Changes to a minibinder against magnesium-dependent phosphatase 1-like isoform X1

The target was magnesium-dependent phosphatase 1-like isoform X1 from Planococcus citri.

Target sequence: MSYNEKLIVFDLDYTLWPLHVDECATPFSTNQQNRAVMDNFGRVCYLYSDTLKILSFLKKKNYTIAIASRAENICGSYQLLQLFGIADYFRYKEIYPGSKVQHFTVLRAKSNVDYKDIIFFDNDGRNIRDVQKLGVNCVLLTEEISFKFILSILNPKKKK

Starting binder sequence: MKRLSTDEMVDAFRKLIGHSNADPGNKKAKRLLDEFIAAFTGGSPKIYSVANQMVAYIEKLEAQ

Structure prediction before any mutation:
Amino acid sequence: MSYNEKLIVFDLDYTLWPLHVDECATPFSTNQQNRAVMDNFGRVCYLYSDTLKILSFLKKKNYTIAIASRAENICGSYQLLQLFGIADYFRYKEIYPGSKVQHFTVLRAKSNVDYKDIIFFDNDGRNIRDVQKLGVNCVLLTEEISFKFILSILNPKKKK
Amino acid sequence: MKRLSTDEMVDAFRKLIGHSNADPGNKKAKRLLDEFIAAFTGGSPKIYSVANQMVAYIEKLEAQ
């Protein structure tokens, strides 16, 4: 891996999609008529509007993308990634309960990317506080993720 | 004491995470996880000793 490459890490729940997987009824499925993703009670699941655009852009620019999620429903999380057609964007998927320091220990070991070269997006301030202590570049999301916001983080140089 | 590969140490670390999540009161699992994190982050040669302790403890837990 080049020393110039960064690892971009996303939380899942309320970061890439407006739901908590652990509050959904599994298994998930796709409605054949409209291709909607639904939980087992028929509740519709969807991505945030810019999620696909963001992931596609990062992949096109050769960023390595990963997941760090504390979801207890590990199988349901993988199923949602597959049903939304986004699973293949992520080179690494660390999905299990516990402090995200554990997730980032694995991510660093597997990717061989130093913490200072990792950018992490999460909506939960507790995760941000824990992970930034490792030296990871953490970004707290206070609103729905957007393509414009991601670009502003990745290219913080002067704009006129 | 064997020097585990990075992959072997990560596998042990993930297994112990699973055991710690299944039994949140297991203080030894939590301590070993914390020790591995500290050794790995600091680049300490103690990581091999900690990893071997994790493997031995996992074997004990899975034998119950």
């Amino acid at each position: 891996m080049s020393y110039n490459e960064k690892l971009i890490v996303f939380d899942l729940d309320y970061t890439l999609w407006p739901l908590h997987v652990d509050e959904c009824a599994t298994p998930f499925s796709t409605n054949q008529q409209n291709r909607a993703v639904m939980d087992n009670f028929g509740r519709v699941c969807y991505l945030y509007s810019d999620t696909l655009k963001i992931l596609s852009f990062l992949k096109k620019k050769n960023y390595t993308i990963a997941i760090a999620s504390r979801a207890e429903n590990i199988c349901g999380s993988y199923q949602l990634l597959q049903l939304f057609g986004i699973a293949d964007y992520f080179r690494y998927k660390e999905i299990y309960p516990g402090s995200k320091v554990q997730h980032f220990t694995v991510l660093r070991a597997k990717s061989n990317v130093d913490y200072k070269d990792i950018i992490f997006f999460d909506n939960d301030g507790r995760n941000i506080r824990d992970v930034q202590k490792l030296g990871v570049n953490c970004v707290l999301l206070t609103e729905e993720i957007s393509f414009k916001f991601i670009l502003s983080i990745l290219n913080p140089k002067k704009k006129k | 004491m064997k020097r585990l590969s990075t992959d072997e140490m990560v596998d042990a670390f993930r297994k112990l995470i699973g055991h710690s999540n299944a039994d949140p009161g297991n203080k030894k699992a939590k301590r070993l996880l914390d020790e591995f994190i500290a050794a790995f982050t600091g680049g300490s040669p103690k990581i091999y000793s900690v990893a071997n302790q994790m493997v031995a403890y996992i074997e004990k837990l899975e034998a119950q």

All structures and outcomes described here were computed, and none has been tested by experiment.

The first design carried N21L, in the binder's first helix, and the prediction left the starting sequence as the better binder. N21 had rested against the target's P97 and formed a hydrogen bond to its backbone. With leucine, the binder could not be placed reliably. Leucine is similar in size but has no polar group, so the lost hydrogen bond was a likely cause.

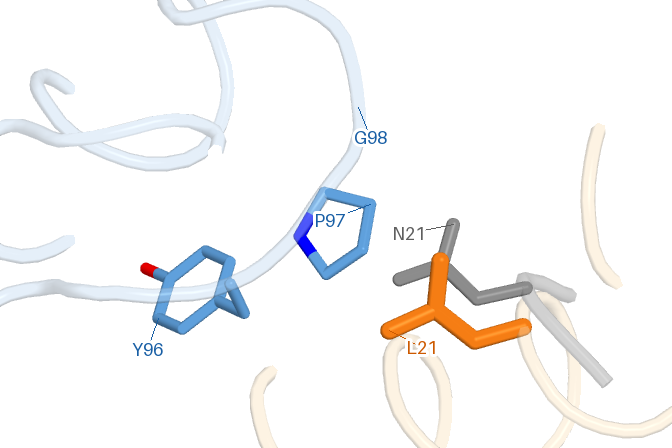
N21L beside the target's Y96, P97 and G98, with the old side chain in gray, the new one in orange and target residues in blue. Only one of the repeated predictions is pictured each time, with dashes for its possible hydrogen bonds; a bond that most other predictions lack is treated as absent in the text.

When the binder took on F40H, in its second helix, the result was a predicted loss of binding. F40 had lain across the target's T105, R108 and A109, whereas the variant had no dependable placement. Histidine keeps a flat ring, but a smaller, more polar one, which probably suited the methyl groups of T105 and A109 less well.

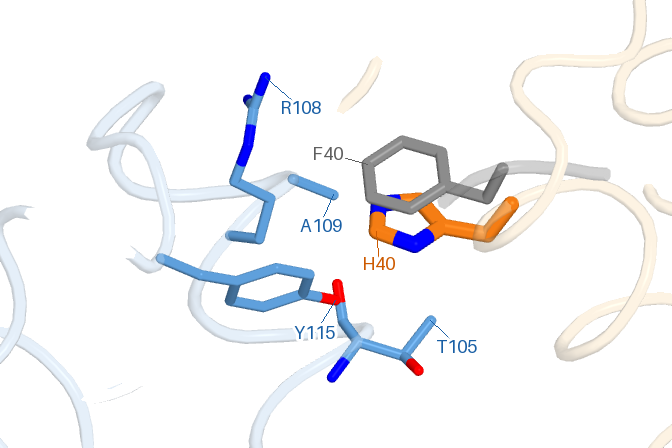
F40H with the target's T105, R108, A109 and Y115.

R14S, in the first helix, made modelled binding weaker. R14 had formed a salt bridge with the target's E94 and leaned on V106, although it also lay near the like charge of K110. With serine, the binder's position became uncertain. A short, neutral side chain would relieve any repulsion from K110, but apparently gave up more by losing the bridge.

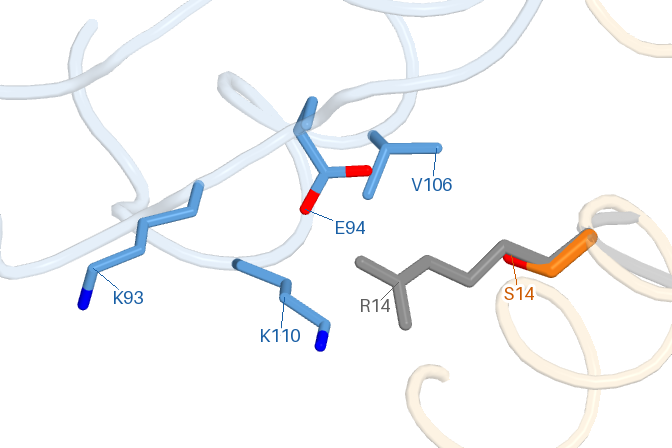
R14S laid onto the earlier design's pose, with the target's K93, E94, V106 and K110.

T41N, in the second helix, was expected to improve binding greatly. T41 had only grazed the target's R108 and Y115, while N41 settled against Y115 and formed a hydrogen bond with it. The asparagine amide extends farther from the backbone than the threonine hydroxyl, which plausibly brought the tyrosine within reach. This design became the running best.

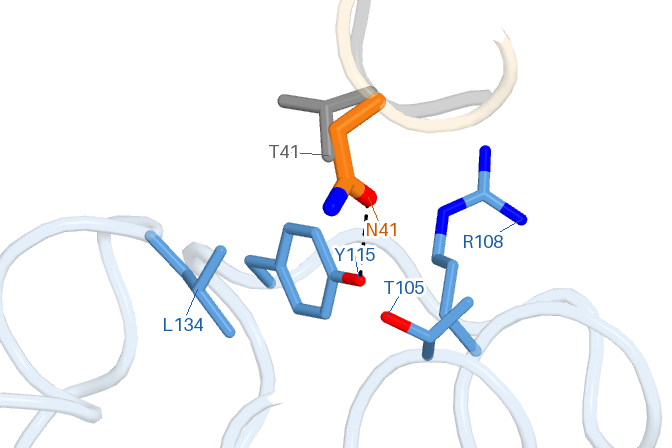
T41N with the target's T105, R108, Y115 and L134.

For N41D, the prediction was much weaker binding relative to the running best. Where N41 had been hydrogen bonded to the target's Y115, aspartate left no trustworthy binding arrangement. The two side chains have nearly the same shape, but aspartate is charged and cannot donate a hydrogen bond. The site therefore seemed to prefer a neutral amide, and N41 stayed.

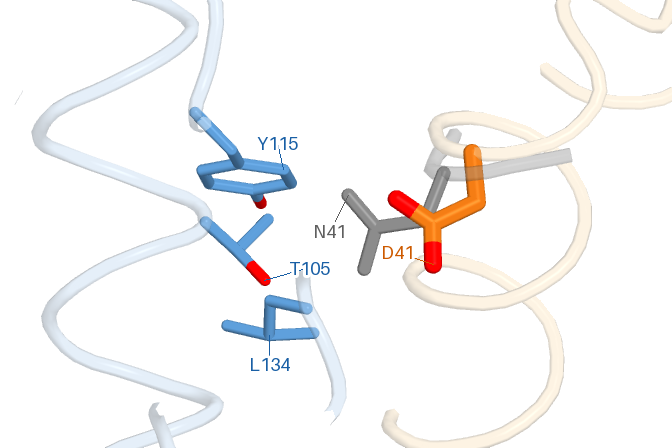
N41D with the target's T105, Y115 and L134.

Introduced into the first helix, F13L was a large setback for predicted binding. F13 had covered the target's Q102, T105 and V106, and leucine kept T105 and V106 but missed Q102. Elsewhere, the binder's F36 lost contact with T105, and its I37 with V101. The binder's V10 gained contact with A109, and its N41 a hydrogen bond to T105, but these did not compensate. The broad ring may have helped to seat both helices.

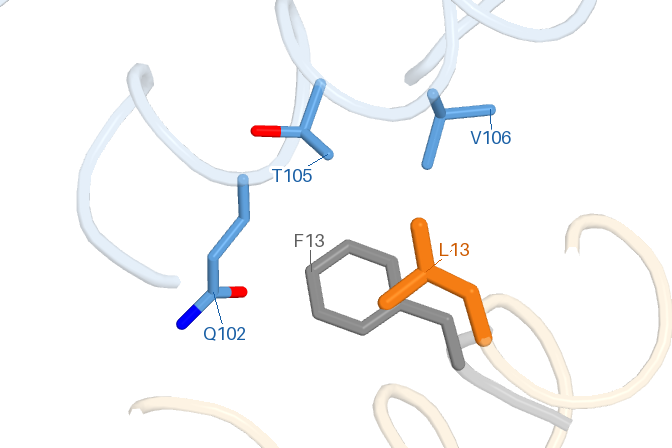
F13L with the target's Q102, T105 and V106.

With R14M, the running best remained by far the better binder in the prediction. Arginine's salt bridge to the target's E94 was no longer possible, and no clear binding position emerged. Methionine is long enough that it might have replaced the contact with V106, so this result, taken with R14S, suggested that length without charge was insufficient.

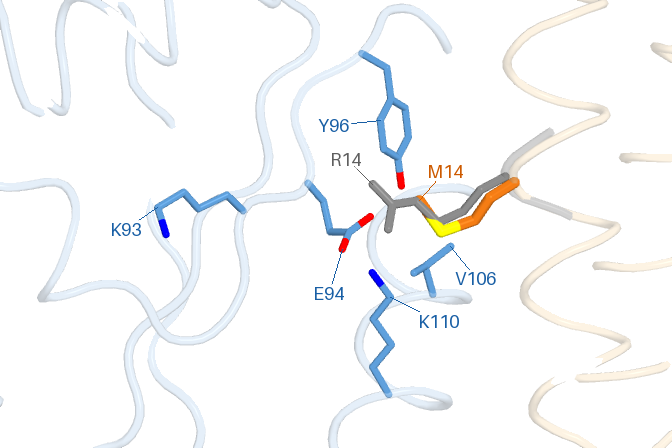
R14M with the target's K93, E94, Y96, V106 and K110.

When the binder took on R14K, the result was an improvement in computed binding. Like arginine, lysine bridged to the target's E94, touched V106 and lay near K110, but it also rested against Y96. Its slimmer, flexible chain may have fitted beside the tyrosine ring while preserving the charge pair. The running best now carried T41N/R14K.

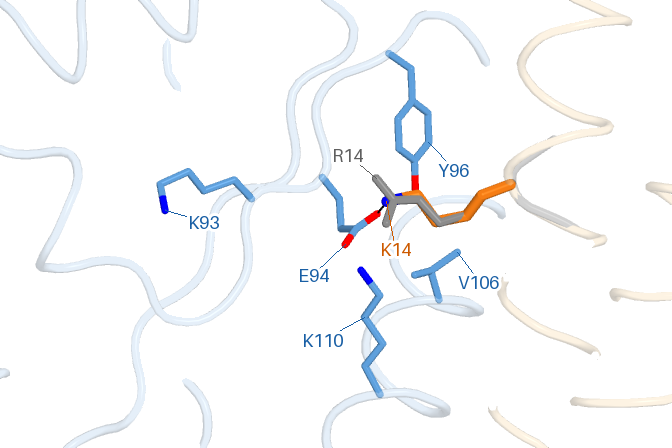
R14K with the target's K93, E94, Y96, V106 and K110.

K14A made predicted binding far weaker. Alanine could supply neither lysine's charge for the target's E94 nor its reach toward Y96 and V106, and the binder's placement became unreliable. Every neutral residue tried here had fared poorly, which pointed to the salt bridge as the main requirement.

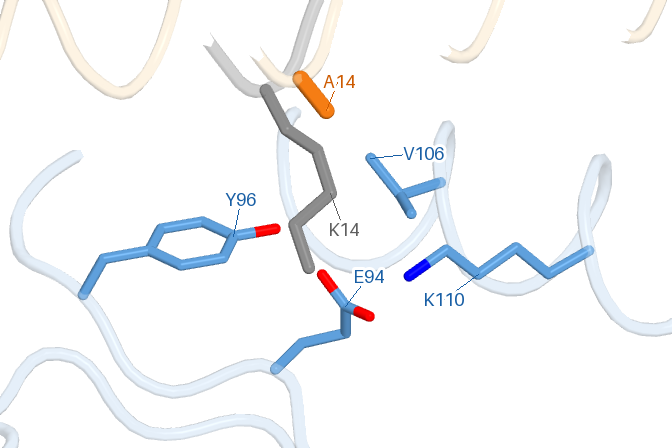
K14A with the target's E94, Y96, V106 and K110.

I37E, in the second helix, was expected to weaken binding sharply. In the running best, I37 touched the target's V101 and Q102, but glutamate retained only V101. A carboxylate next to valine would give up some of its surrounding water without gaining a charged partner, a likely source of the penalty.

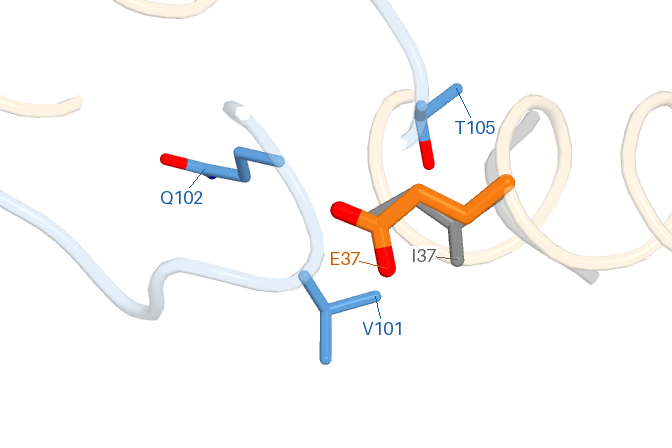
I37E with the target's V101, Q102 and T105.

For I37A, predicted binding was about unchanged relative to the running best. Alanine merely brushed the target's V101 and T105, in place of isoleucine's fuller contact with V101 and Q102, while the binder's N41 gained contact with the target's L134. Bulk at position 37 thus appeared dispensable, and the glutamate result more probably reflected an unwelcome charge. I37 was retained.

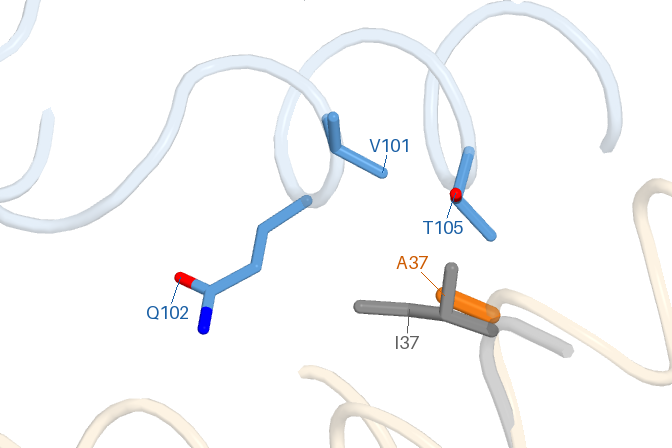
I37A with the target's V101, Q102 and T105.

Introduced into the second helix, F40Y was a setback for modelled binding. Tyrosine lay against the target's T105, R108 and A109 just as phenylalanine had, so the contacts did not explain the loss. As with histidine, added polarity on the ring may have been unfavorable.

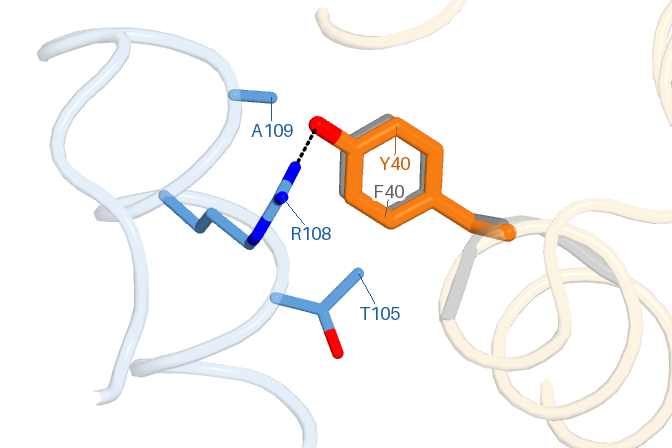
F40Y with the target's T105, R108 and A109.

With M1Q, the running best was roughly matched as a binder in the prediction. Neither methionine nor glutamine, in the loop at the binder's amino terminus, made lasting contact with the target, which was consistent with the indifference to polarity there. The change was not carried forward.

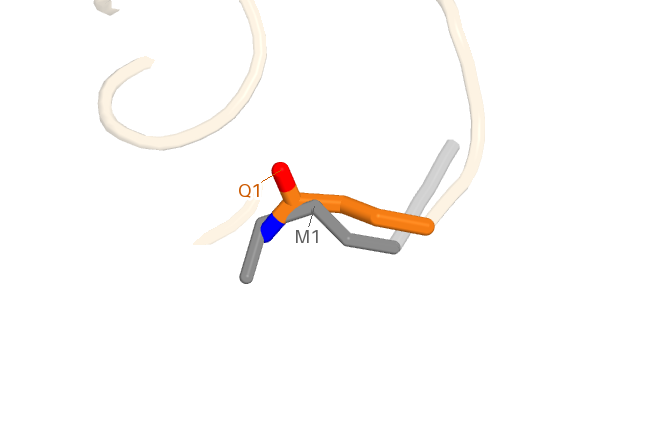
M1Q, with no target residue close enough to be drawn.

When the binder took on F13M, the result was a large predicted loss of binding. Methionine reached the same target residues as phenylalanine, Q102, T105 and V106. Yet, as with leucine, the binder's F36 lost contact with T105, and its I37 with V101. The repetition suggested that the rigid ring also held the second helix in position, a role that neither nonaromatic replacement filled.

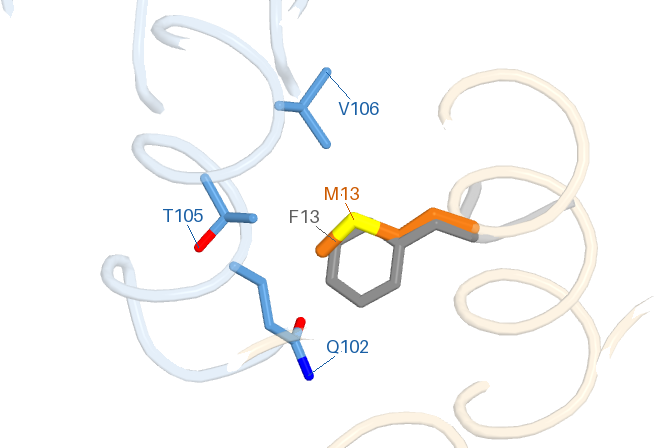
F13M with the target's Q102, T105 and V106.

K27E, in the second helix, made computed binding little different. Neither lysine nor glutamate engaged the target steadily, so even a reversal of charge seemed to matter little at this position. The running best kept K27.

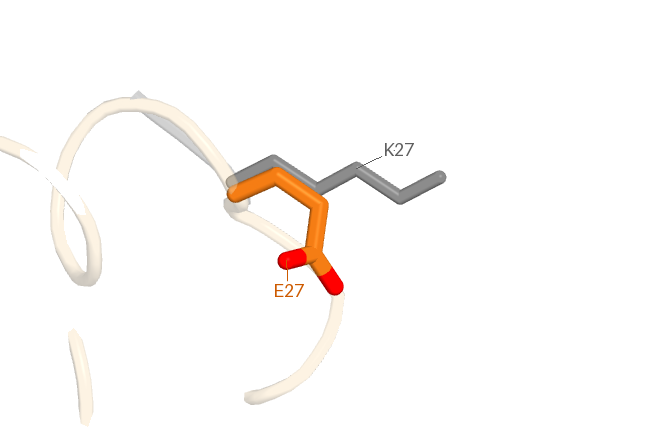
K27E, with no target residue close enough to be drawn.

I17T, in the first helix, was expected to weaken binding greatly. I17 had nestled against the target's Y96 and Q102, and with threonine the binder found no convincing position. Threonine shares isoleucine's branching but is shorter and polar, so it probably offered too little nonpolar surface to the tyrosine ring.

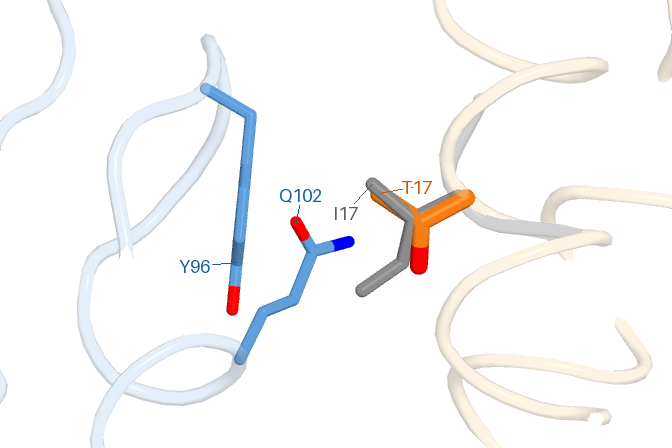
I17T laid onto the earlier design's pose, with the target's Y96 and Q102.

For L33E, in the second helix, the prediction was weaker binding relative to the running best. L33 had only skimmed the target's Q102, and glutamate formed a hydrogen bond with it. However, the binder's N21 lost its hydrogen bond to the backbone of the target's P97. The new bond evidently did not repay that loss or the possible cost of bringing a charge into the interface.

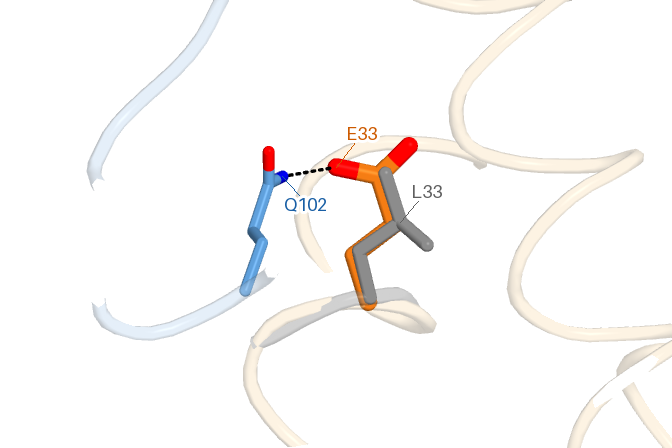
L33E with the target's Q102.

Introduced into the first helix, I17A was a major setback for predicted binding. The isoleucine that had met the target's Y96 and Q102 was cut back to a methyl group, and the complex could not be modelled with confidence. Since alanine adds no polar group, the loss of bulk appeared sufficient to explain both this result and that of I17T.

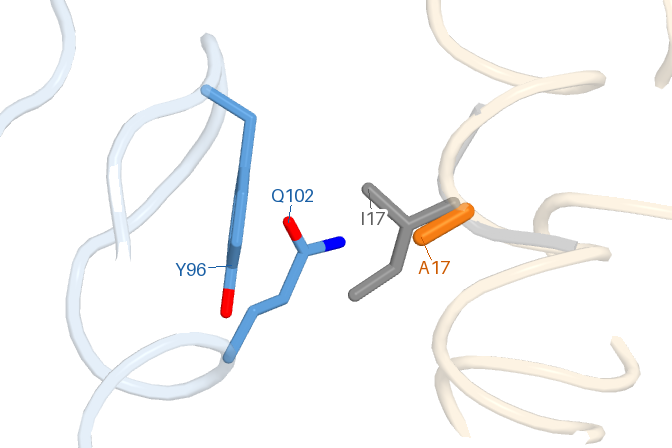
I17A laid onto the earlier design's pose, with the target's Y96 and Q102.

With F40I, the running best was again predicted to be much the better binder. Isoleucine made only glancing contact with the target's T105, R108 and A109, which phenylalanine had covered. Hydrophobicity alone thus seemed inadequate. Together with histidine and tyrosine, this pointed to a need for a ring that was both broad and nonpolar.

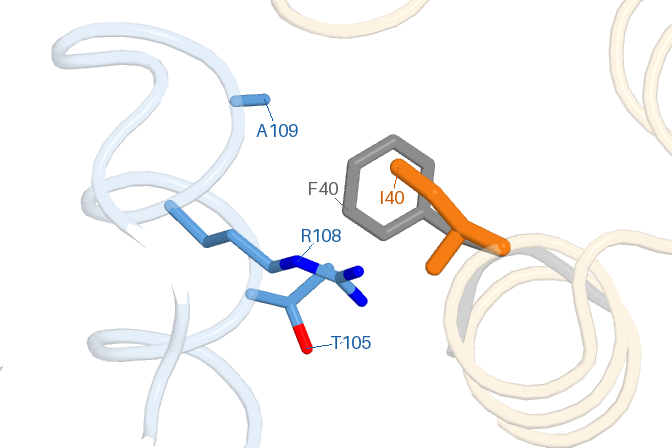
F40I with the target's T105, R108 and A109.

The best design overall carried R14K/T41N. It was predicted to bind far better than the starting sequence, and its interface was modelled with confidence.

Final binder sequence: MKRLSTDEMVDAFKKLIGHSNADPGNKKAKRLLDEFIAAFNGGSPKIYSVANQMVAYIEKLEAQ

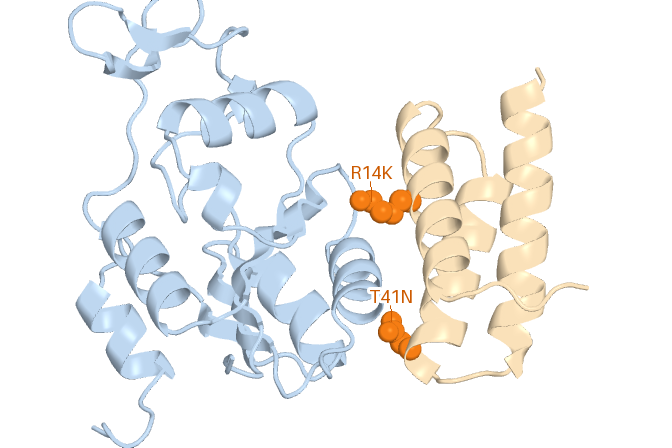
The final complex, with the target in pale blue, the binder in pale orange and the side chains at positions 14 and 41 as orange spheres.

Against this target, the predictions favored nonpolar coverage of the helix running from V101 to K110, with polar contacts around it. Phenylalanine was preferred at binder position 13, over the target's Q102, T105 and V106, and at position 40, over T105, R108 and A109. Position 17 favored the bulk of isoleucine against Y96 and Q102. The binder's T6, V10 and F36 also touched the target helix, at A109, K110 and T105 respectively, but were never varied.

Among the polar contacts, the predictions favored a positive charge at binder position 14 for the target's E94, with lysine ahead of arginine. They favored asparagine at position 21, for the backbone of P97, and at position 41, where it was hydrogen bonded to both Y115 and T105 in the final complex. Binder positions 1 and 27 tolerated the changes tried, and position 37 tolerated alanine. The changes to avoid, by these predictions, were acidic residues at 33, 37 or 41, neutral residues at 14, smaller residues at 17, leucine at 21, and nonaromatic replacements at 13 or 40 or more polar rings at 40.